The starting design was an antibody Fv modelled against a DUF3572 family protein from Rhodobacterales, sitting on a largely helical surface.

Target sequence: MKKEIAQEKAIAALVWLSSDDALTGQFLGASGLSVEDMRAAIAKGDHGFLSAVVEFISQDDAWVVEAAGAIGLTPDEFVTLRQVMLGRSATHWT

Starting design: VH: EVQLQQPGPVLVKPGASVRMSCKASGYTFTSHAMNWVKQSHGKSLEWIGIIYPSNGNTKYNQKFKGKATLTVDTSSSTAYMELNSLTSEDSAVYYCTRSISNILGLAGMDYWGQGTSVTVSS VL: DVVLTQTPLSLPVNIGDQASISCKSTKSVVDSDGLNNLDWYLQKPGQSPQLLIYLAKIRFSGVPDRFSGSGSGTDFTLKISRVEAEDLGVYYCFQSLSTPTFGSGTKLEIK

The predicted pose of the binder on its target:
Amino acid sequence: MKKEIAQEKAIAALVWLSSDDALTGQFLGASGLSVEDMRAAIAKGDHGFLSAVVEFISQDDAWVVEAAGAIGLTPDEFVTLRQVMLGRSATHWT
Amino acid sequence: EVQLQQPGPVLVKPGASVRMSCKASGYTFTSHAMNWVKQSHGKSLEWIGIIYPSNGNTKYNQKFKGKATLTVDTSSSTAYMELNSLTSEDSAVYYCTRSISNILGLAGMDYWGQGTSVTVSS
Amino acid sequence: DVVLTQTPLSLPVNIGDQASISCKSTKSVVDSDGLNNLDWYLQKPGQSPQLLIYLAKIRFSGVPDRFSGSGSGTDFTLKISRVEAEDLGVYYCFQSLSTPTFGSGTKLEIK
């Protein structure tokens, strides 16, 4: 998955999250962020914000399944999305 | 699967009213605003207004204030539009369409009904 | 009201050609958060409109990657890298920053 496609899918995941009031409330409450911050992150393609959204969704397998379906990915492709958003330099070899 | 079901064609007399439905399924009805759009034959699209099913709040294009009335029945996941005092200029196809996310304002009408064709006979 | 002017009004193409459609607005459609409130819709013959691109550049789920949106402020473009038969129909831009308005449409048709 290319970085440009990953950014597009991460924005789509944020849009999906924003359509669920309970999930939006949990994300914003946990992060101390606002709806205005979500809108600004979409506008500028804020990588840190988008990565935090993908990480938040990844905490729950059911959320991953629902979000992946909504954005045109399989659950495995959502895992790949998460890895790309973290960057290859975040992957360790041991 | 998200679906918006609208009734088939209707024929009405001038001066009458018509109320058309938009039955939503496959998503949480109260989480997405519902828009209505008019398409006159061979013409571009016109946005009529929006309704927020969670609280019933509405916003109208000024052109359609007094002409269109938007309501919802959350128990049946159904949005309604009533058009009053019909004239031949009201003959058109009318679509209901869902907002992708309420935090994006009116941007992104992601799912559309099939449209209801209204013909006002002389 | 914000007027959206689409060019061309008719765009004859061969299958496999690249296509480009312009939408120009009389006022900026950028909001205070920096979002470009401009969408692209396709209406195929006999069908309802379908969302292609929202917020100028975000592709809706299931829309092929041969569709791309670009631009900001008042000047926007929809590109199709390789036209297929299923892409034929009328394309509309739409702004939602103020009272929403549609462009007049661009008909994509076979030469």
């Amino acid at each position: 998955m290319k970085k440009e496609i990953a950014q597009e899918k991460a924005i789509a995941a944020l849009v999906w999250l924003s359509s669920d009031d309970a999930l939006t409330g949990q994300f914003l409450g946990a992060s101390g962020l606002s709806v205005e911050d979500m809108r600004a992150a979409i506008a500028k393609g804020d990588h840190g914000f988008l990565s935090a959204v993908v990480e938040f969704i990844s905490q729950d397998d059911a959320w991953v399944v629902e979000a992946a379906g909504a954005i045109g990915l399989t659950p495995d492709e959502f895992v790949t999305l998460r890895q790309v958003m973290l960057g290859r330099s975040a992957t360790h070899w041991t | 699967e998200v679906q918006l079901q609208q009734p088939g064609p209707v024929l009405v007399k001038p001066g009458a009213s018509v109320r058309m439905s938009c039955k939503a399924s496959g998503y949480t009805f109260t989480s997405h605003a519902m828009n209505w759009v008019k398409q006159s034959h061979g013409k571009s699209l016109e946005w009529i207004g929006i309704i927020y099913p969670s609280n019933g709040n509405t916003k109208y294009n000024q052109k359609f204030k007094g002409k269109a009335t938007l309501t919802v029945d959350t128990s049946s996941s159904t949005a309604y539009m009533e058009l009053n005092s019909l004239t031949s200029e009201d003959s058109a196809v009318y679509y209901c369409t869902r907002s992708i996310s309420n935090i994006l304002g009116l941007a992104g009408m992601d799912y559309w009904g099939q449209g209801t064709s209204v013909t006002v006979s002389s | 009201d914000v007027v959206l002017t689409q060019t061309p009004l008719s765009l004859p193409v061969n299958i496999g050609d690249q296509a480009s459609i312009s939408c120009k607005s009389t006022k900026s459609v950028v909001d205070s958060d920096g979002l470009n409130n401009l969408d692209w819709y396709l209406q195929k013959p006999g069908q309802s409109p379908q969302l292609l691109i929202y917020l100028a550049k975000i592709r809706f789920s299931g829309v092929p990657d041969r569709f791309s949106g670009s631009g900001s402020g008042t000047d926007f473009t929809l590109k199709i890298s390789r036209v297929e038969a299923e892409d034929l129909g009328v394309y509309y831009c739409f702004q939602s920053l103020s009272t929403p308005t549609f462009g007049s449409g661009t008909k994509l048709e076979i030469k």

No binding was measured; all structures and outcomes here are computed predictions. Numbering is sequential along each chain, with H: marking heavy-chain residues, L: light-chain residues, and no prefix the target's.

In CDR-H3, H:Ile100 and H:Leu104 rested on Val15, and H:Ser101 hydrogen-bonded to Ser18. H:Ile103 touched Ser18, Val35 and Met38, and made a backbone hydrogen bond to Arg39. CDR-L1 surrounded that arginine: L:Asp31 and L:Asp33 formed salt bridges to it, while L:Leu35 lay across Arg39, Ile42 and Ala43. In CDR-L2, L:Ile58 met Ile11, L:Arg59 paired with Glu8, and L:Ser61 bordered Ala70, Ile71 and Gly72. Framework L:Tyr54 also touched Val15.

Each round mutated the template, the best design so far, and was judged against it.

## Round 1

H:Ile103→Leu with H:Leu104→Phe was predicted to be harmful. The leucine kept its predecessor's contacts and added packing against Arg39, while the phenylalanine reached beyond Val15 to Ile42. These extra contacts did not explain the setback, and the template stayed.

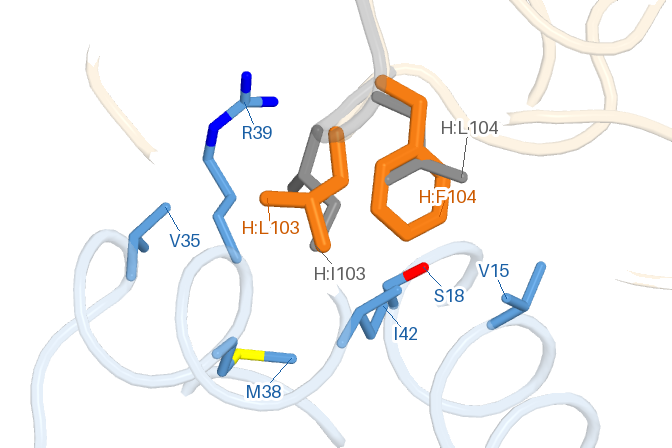
H:Ile103→Leu and H:Leu104→Phe near Val15, Met38, Arg39 and Ile42, with old side chains gray, new ones orange and target residues blue. The close-ups each come from a single predicted structure, whose polar contacts are dashed; the text counts only contacts that most of the models share.

## Round 2

With L:Asp33→Leu and L:Leu35→Ile, computed binding went down sharply. Position 33 still touched Arg39 but no longer offered a salt bridge, and the isoleucine, branching closer to its backbone, missed Ile42. L:Ser61 also lost Ile71 and Gly72. Neither mutation was kept.

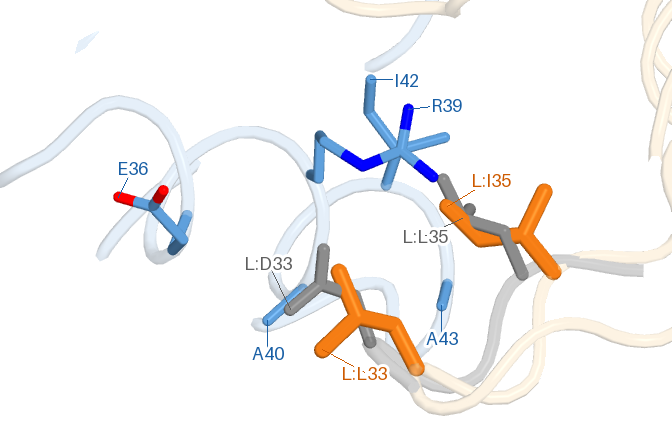
L:Asp33→Leu and L:Leu35→Ile beside Arg39, Ile42 and Ala43.

## Round 3

H:Ser101→Trp, H:Ile103→Leu and L:Leu35→Ile together were predicted to be very damaging, and were discarded. The model could not place the binder reliably, so no contacts could be read. Tryptophan may have been too bulky where a small serine had bonded to Ser18.

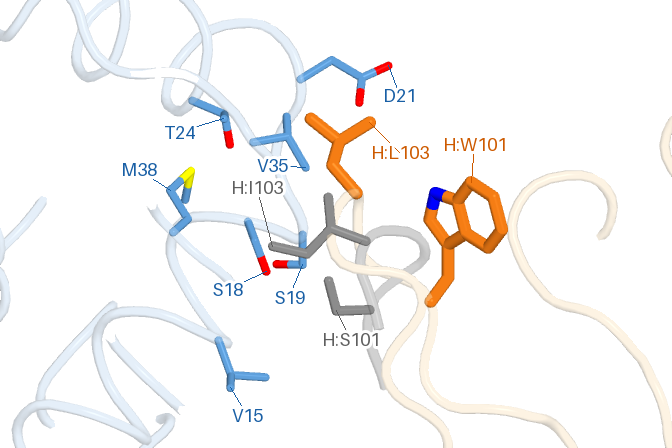
H:Ser101→Trp and H:Ile103→Leu with Ser18, Val35 and Met38.

## Round 4

For H:Ser31→Glu, H:Ile103→Val and L:Leu35→Ile, the predicted effect was negative. The CDR-H1 serine had only grazed Ser19; glutamate bonded to the backbone of Asp21 but brought its charge near Asp20 and Asp21, probably inviting repulsion. The shorter valine lost Met38, and L:Ile35 again missed Ile42. The template stood.

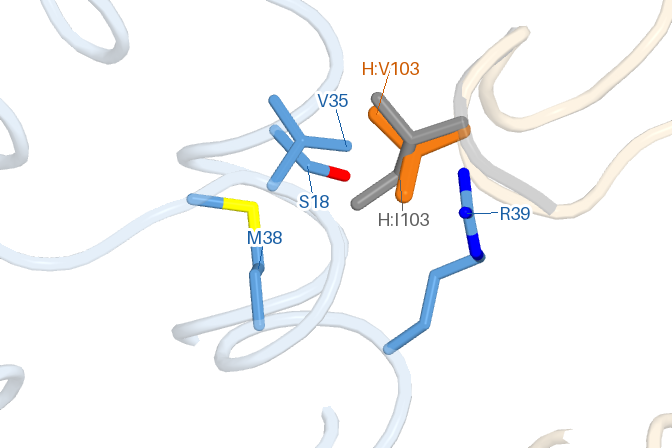
H:Ile103→Val near Ser18, Val35, Met38 and Arg39.

## Round 5

Computed binding went down with H:Ile100→Leu and L:Leu35→His, and both were dropped. Position 100 still met Val15. Histidine hydrogen-bonded to the backbone of Arg39 but gave up Ile42 and Ala43, nonpolar partners that presumably suited leucine better. H:Ile103 also exchanged Met38 and its bond to Arg39 for Asp21 and Thr24.

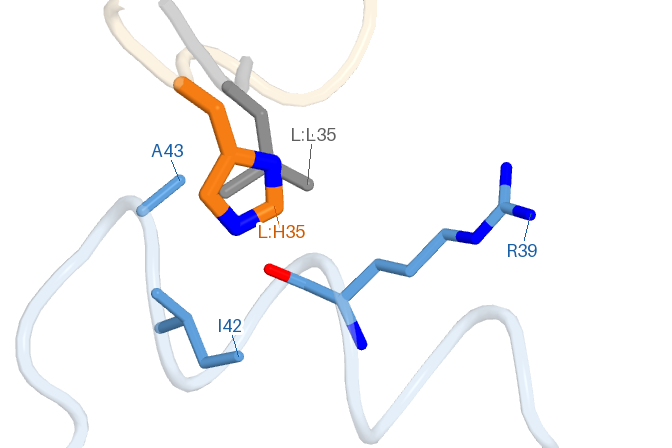
L:Leu35→His facing Arg39, Ile42 and Ala43.

## Round 6

H:Ser54→Lys with L:Asp33→Ser was predicted to be helpful, giving a new template. In CDR-H2, lysine formed a salt bridge with Asp21 where serine had had no lasting partner. L:Ser33 traded its predecessor's salt bridge for hydrogen bonds to Glu36 and Arg39. A neutral hydroxyl can donate and accept, which may suit these oppositely charged neighbours, though either mutation could have driven the gain.

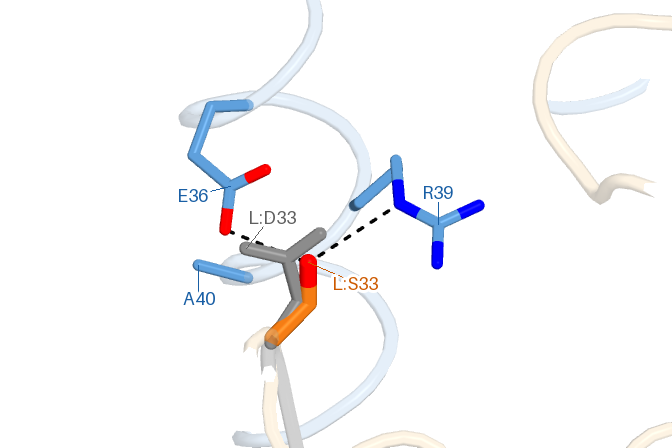
L:Asp33→Ser beside Glu36 and Arg39.

## Round 7

The predicted effect of H:Leu104→Phe with L:Leu35→Thr was strongly negative, so the template stayed. Phenylalanine again added Ile42, but the small threonine left that residue and only brushed Arg39 and Ala43. Other contacts vanished too, including the hydrogen bond from L:Ser33 to Arg39, suggesting a looser grip around the arginine.

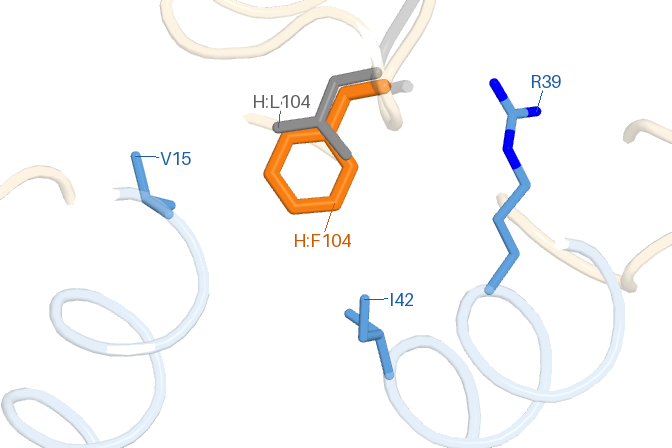
H:Leu104→Phe near Val15, Arg39 and Ile42.

## Round 8

L:Leu35→Pro and L:Arg59→Met were predicted to be damaging and were not retained. Of leucine's three partners, proline kept only Ile42, and uncharged methionine lost the salt bridge to Glu8. The binder shifted, making new heavy-chain contacts but breaking the pairing of H:Lys54 with Asp21.

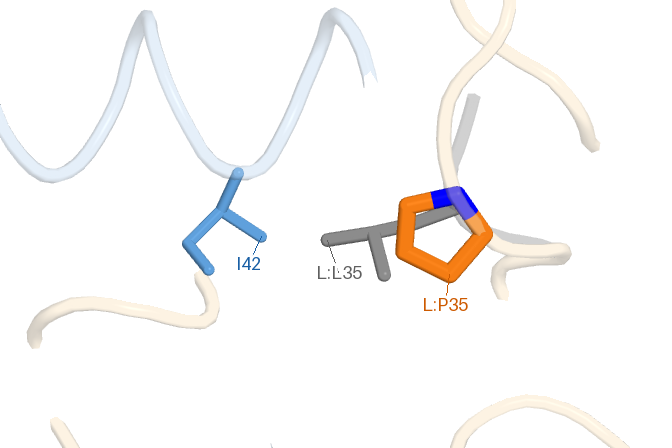
L:Leu35→Pro near Ile42, with the old binder laid onto the new pose.

## Round 9

With H:His32→Tyr and L:Ser33→Asp, computed binding fell steeply, leaving the template unchanged. Tyrosine packed against and hydrogen-bonded to Ser19, which histidine had hardly reached. Aspartate restored the salt bridge to Arg39 but lost serine's bond to Glu36. Its negative charge so near that glutamate may have been costly.

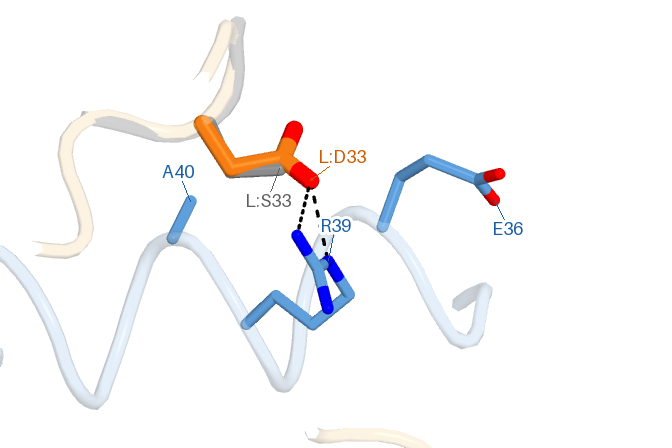
L:Ser33→Asp beside Glu36 and Arg39.

## Round 10

Computed binding went up with H:Ile103→Leu and L:Ser61→Ala, and both entered the template. Leucine exchanged Val35 for packing against Arg39, keeping Ser18, Met38 and the backbone bond. Alanine stayed on Ile71 without serine's hydrogen bond to Ala70. Meanwhile L:Ile58 and L:Arg59 gained contacts with Glu8, so CDR-L2 may have settled better, although L:Tyr54 lost its packing on Val15.

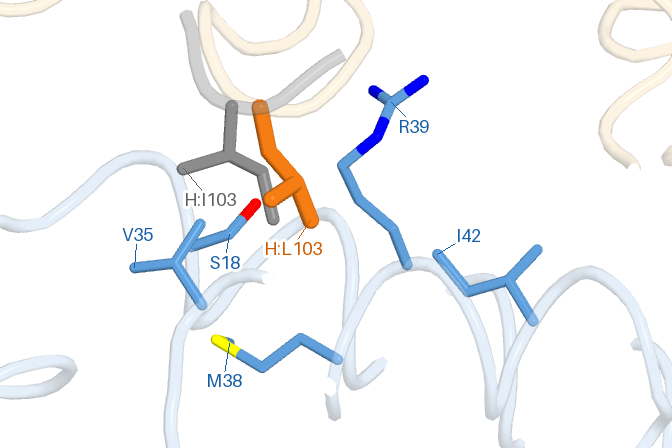
H:Ile103→Leu among Ser18, Val35, Met38 and Arg39.

## Round 11

H:Ile100→Val, L:Ser33→Ile and L:Tyr54→Phe were predicted to be very harmful, and none was kept. Valine held on to Val15, and phenylalanine touched it more than tyrosine had. Isoleucine, however, could not replace serine's hydrogen bond to Arg39, and the newly gained Glu8 contacts disappeared.

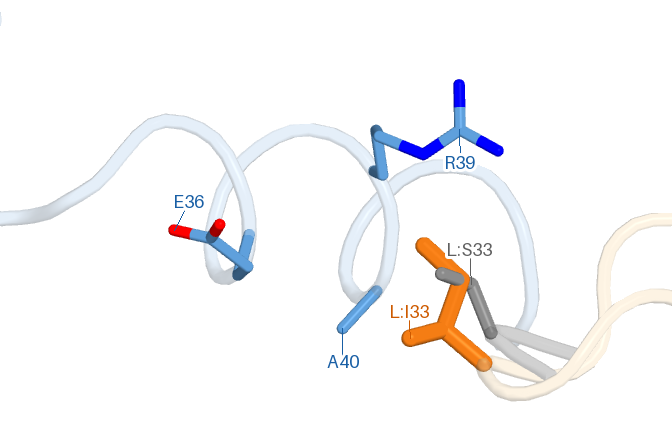
L:Ser33→Ile next to Glu36 and Arg39.

## Round 12

For L:Gly34→Tyr with L:Arg59→Ile, the predicted effect was large and negative. Tyrosine, like glycine, only skimmed Ala43. Isoleucine surrendered arginine's salt bridge, backbone bond and packing with Glu8, and L:Ile58 lost that residue too. Removing the glutamate's charged partner was a plausible cause. The template stood.

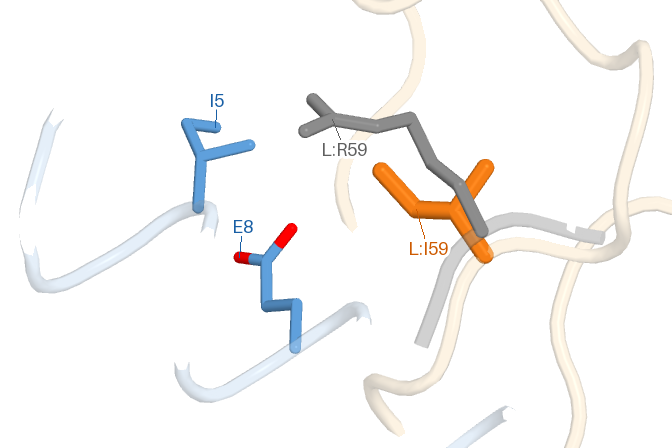
L:Arg59→Ile near Ile5 and Glu8.

## Round 13

H:His32→Thr and L:Asp31→Ser sent computed binding far down and were rejected. Neither new residue held a target contact. Histidine had merely grazed Ser19, whereas aspartate had supplied the remaining salt bridge to Arg39, probably the greater loss. L:Ser33 also lost its bond to that arginine.

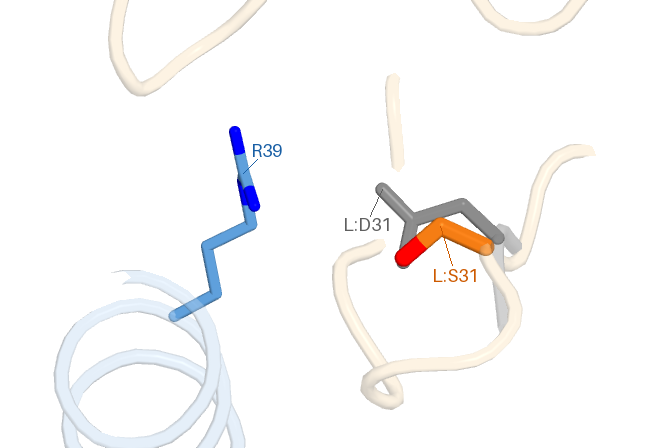
L:Asp31→Ser near Arg39.

## Round 14

The combination of H:Ile100→Met, L:Gly34→Tyr and L:Leu35→Ile was predicted to be harmful. Methionine preserved the Val15 contact, and tyrosine added nothing at Ala43. The visible loss was once more between position 35 and Ile42, suggesting that leucine's reach mattered. The template was retained.

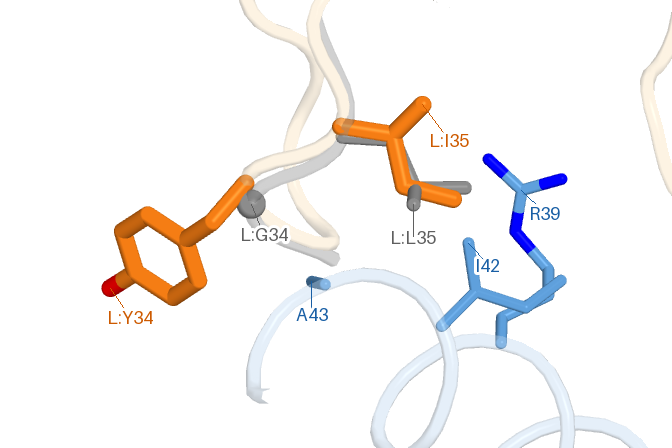
L:Gly34→Tyr and L:Leu35→Ile by Arg39, Ile42 and Ala43.

## Round 15

H:Asn102→Pro, L:Asn37→Leu and L:Lys57→Met were predicted to be advantageous, and all joined the template. Proline lightly touched Ser18 and Ser19, position 37 remained without a steady partner, and methionine brushed Glu8 as lysine had. Contacts did not explain the gain; proline might have stiffened CDR-H3 in a useful shape.

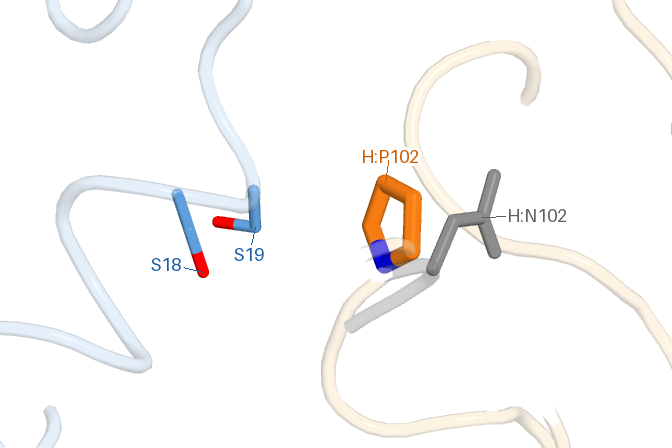
H:Asn102→Pro near Ser18 and Ser19.

## Round 16

With H:Leu104→Phe and L:Ser33→Asp, computed binding dropped a long way, and both were set aside. Phenylalanine added Ile42 to Val15, while aspartate swapped hydrogen bonds to Glu36 and Arg39 for a salt bridge to Arg39. Each had already appeared in unfavorable combinations, so neither could be singled out.

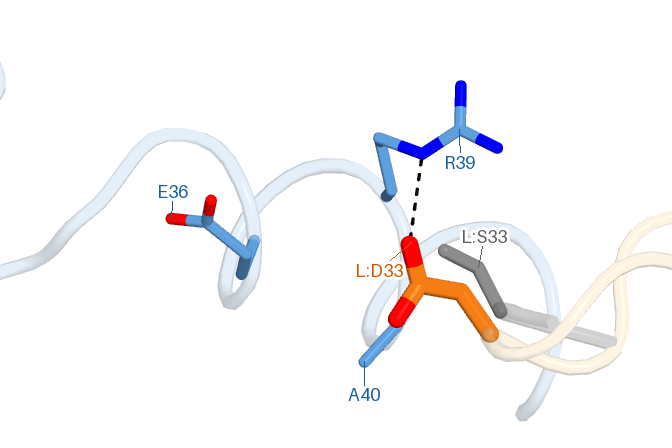
L:Ser33→Asp with Glu36 and Arg39.

## Round 17

The predicted effect of H:Ser101→Gly with L:Gly34→Ser was negative, and the template stayed. Glycine lacked the hydroxyl that had bonded to Ser18, and new packing there by H:Pro102 apparently did not compensate. Position 34 still made only glancing contact with Ala43.

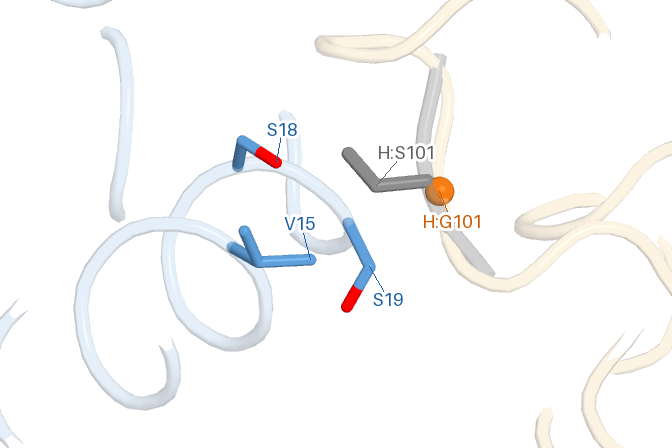
H:Ser101→Gly near Val15, Ser18 and Ser19.

## The resulting design

The best design was the template from round 15, predicted to bind far better than the start, with a confidently modelled interface. It carried H:Ser54→Lys, H:Asn102→Pro, H:Ile103→Leu, L:Asp33→Ser, L:Asn37→Leu, L:Lys57→Met and L:Ser61→Ala.

Final design: VH: EVQLQQPGPVLVKPGASVRMSCKASGYTFTSHAMNWVKQSHGKSLEWIGIIYPKNGNTKYNQKFKGKATLTVDTSSSTAYMELNSLTSEDSAVYYCTRSISPLLGLAGMDYWGQGTSVTVSS VL: DVVLTQTPLSLPVNIGDQASISCKSTKSVVDSSGLNLLDWYLQKPGQSPQLLIYLAMIRFAGVPDRFSGSGSGTDFTLKISRVEAEDLGVYYCFQSLSTPTFGSGTKLEIK

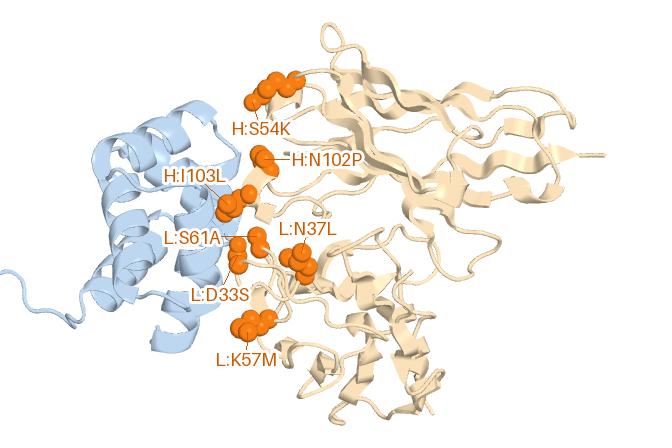
The final complex, target pale blue and binder pale orange, with side chains that differ from the start as orange spheres.

## What the target wants

Mutations always came in groups, so preferences at single positions are inferences. The predictions favor three charge pairs: L:Asp31 with Arg39, L:Arg59 with Glu8, and H:Lys54 with Asp21. They also favor small hydroxyl side chains at L:33, between Glu36 and Arg39, and at H:101, against Ser18.

For packing, they favor aliphatic residues: H:Ile100 and H:Leu104 on Val15, H:Leu103 on Met38 and Arg39, L:Ile58 on Ile11, L:Ala61 on Ile71, and L:Leu35 spanning Arg39, Ile42 and Ala43. Proline at H:102 belonged to a favored combination.

They argue against acids near Asp20, Asp21 or Glu36, greasy residues at L:33, bulk at H:101 or H:104, and replacing L:Leu35, L:Asp31 or L:Arg59. Extra contacts alone were a poor guide to better predicted binding.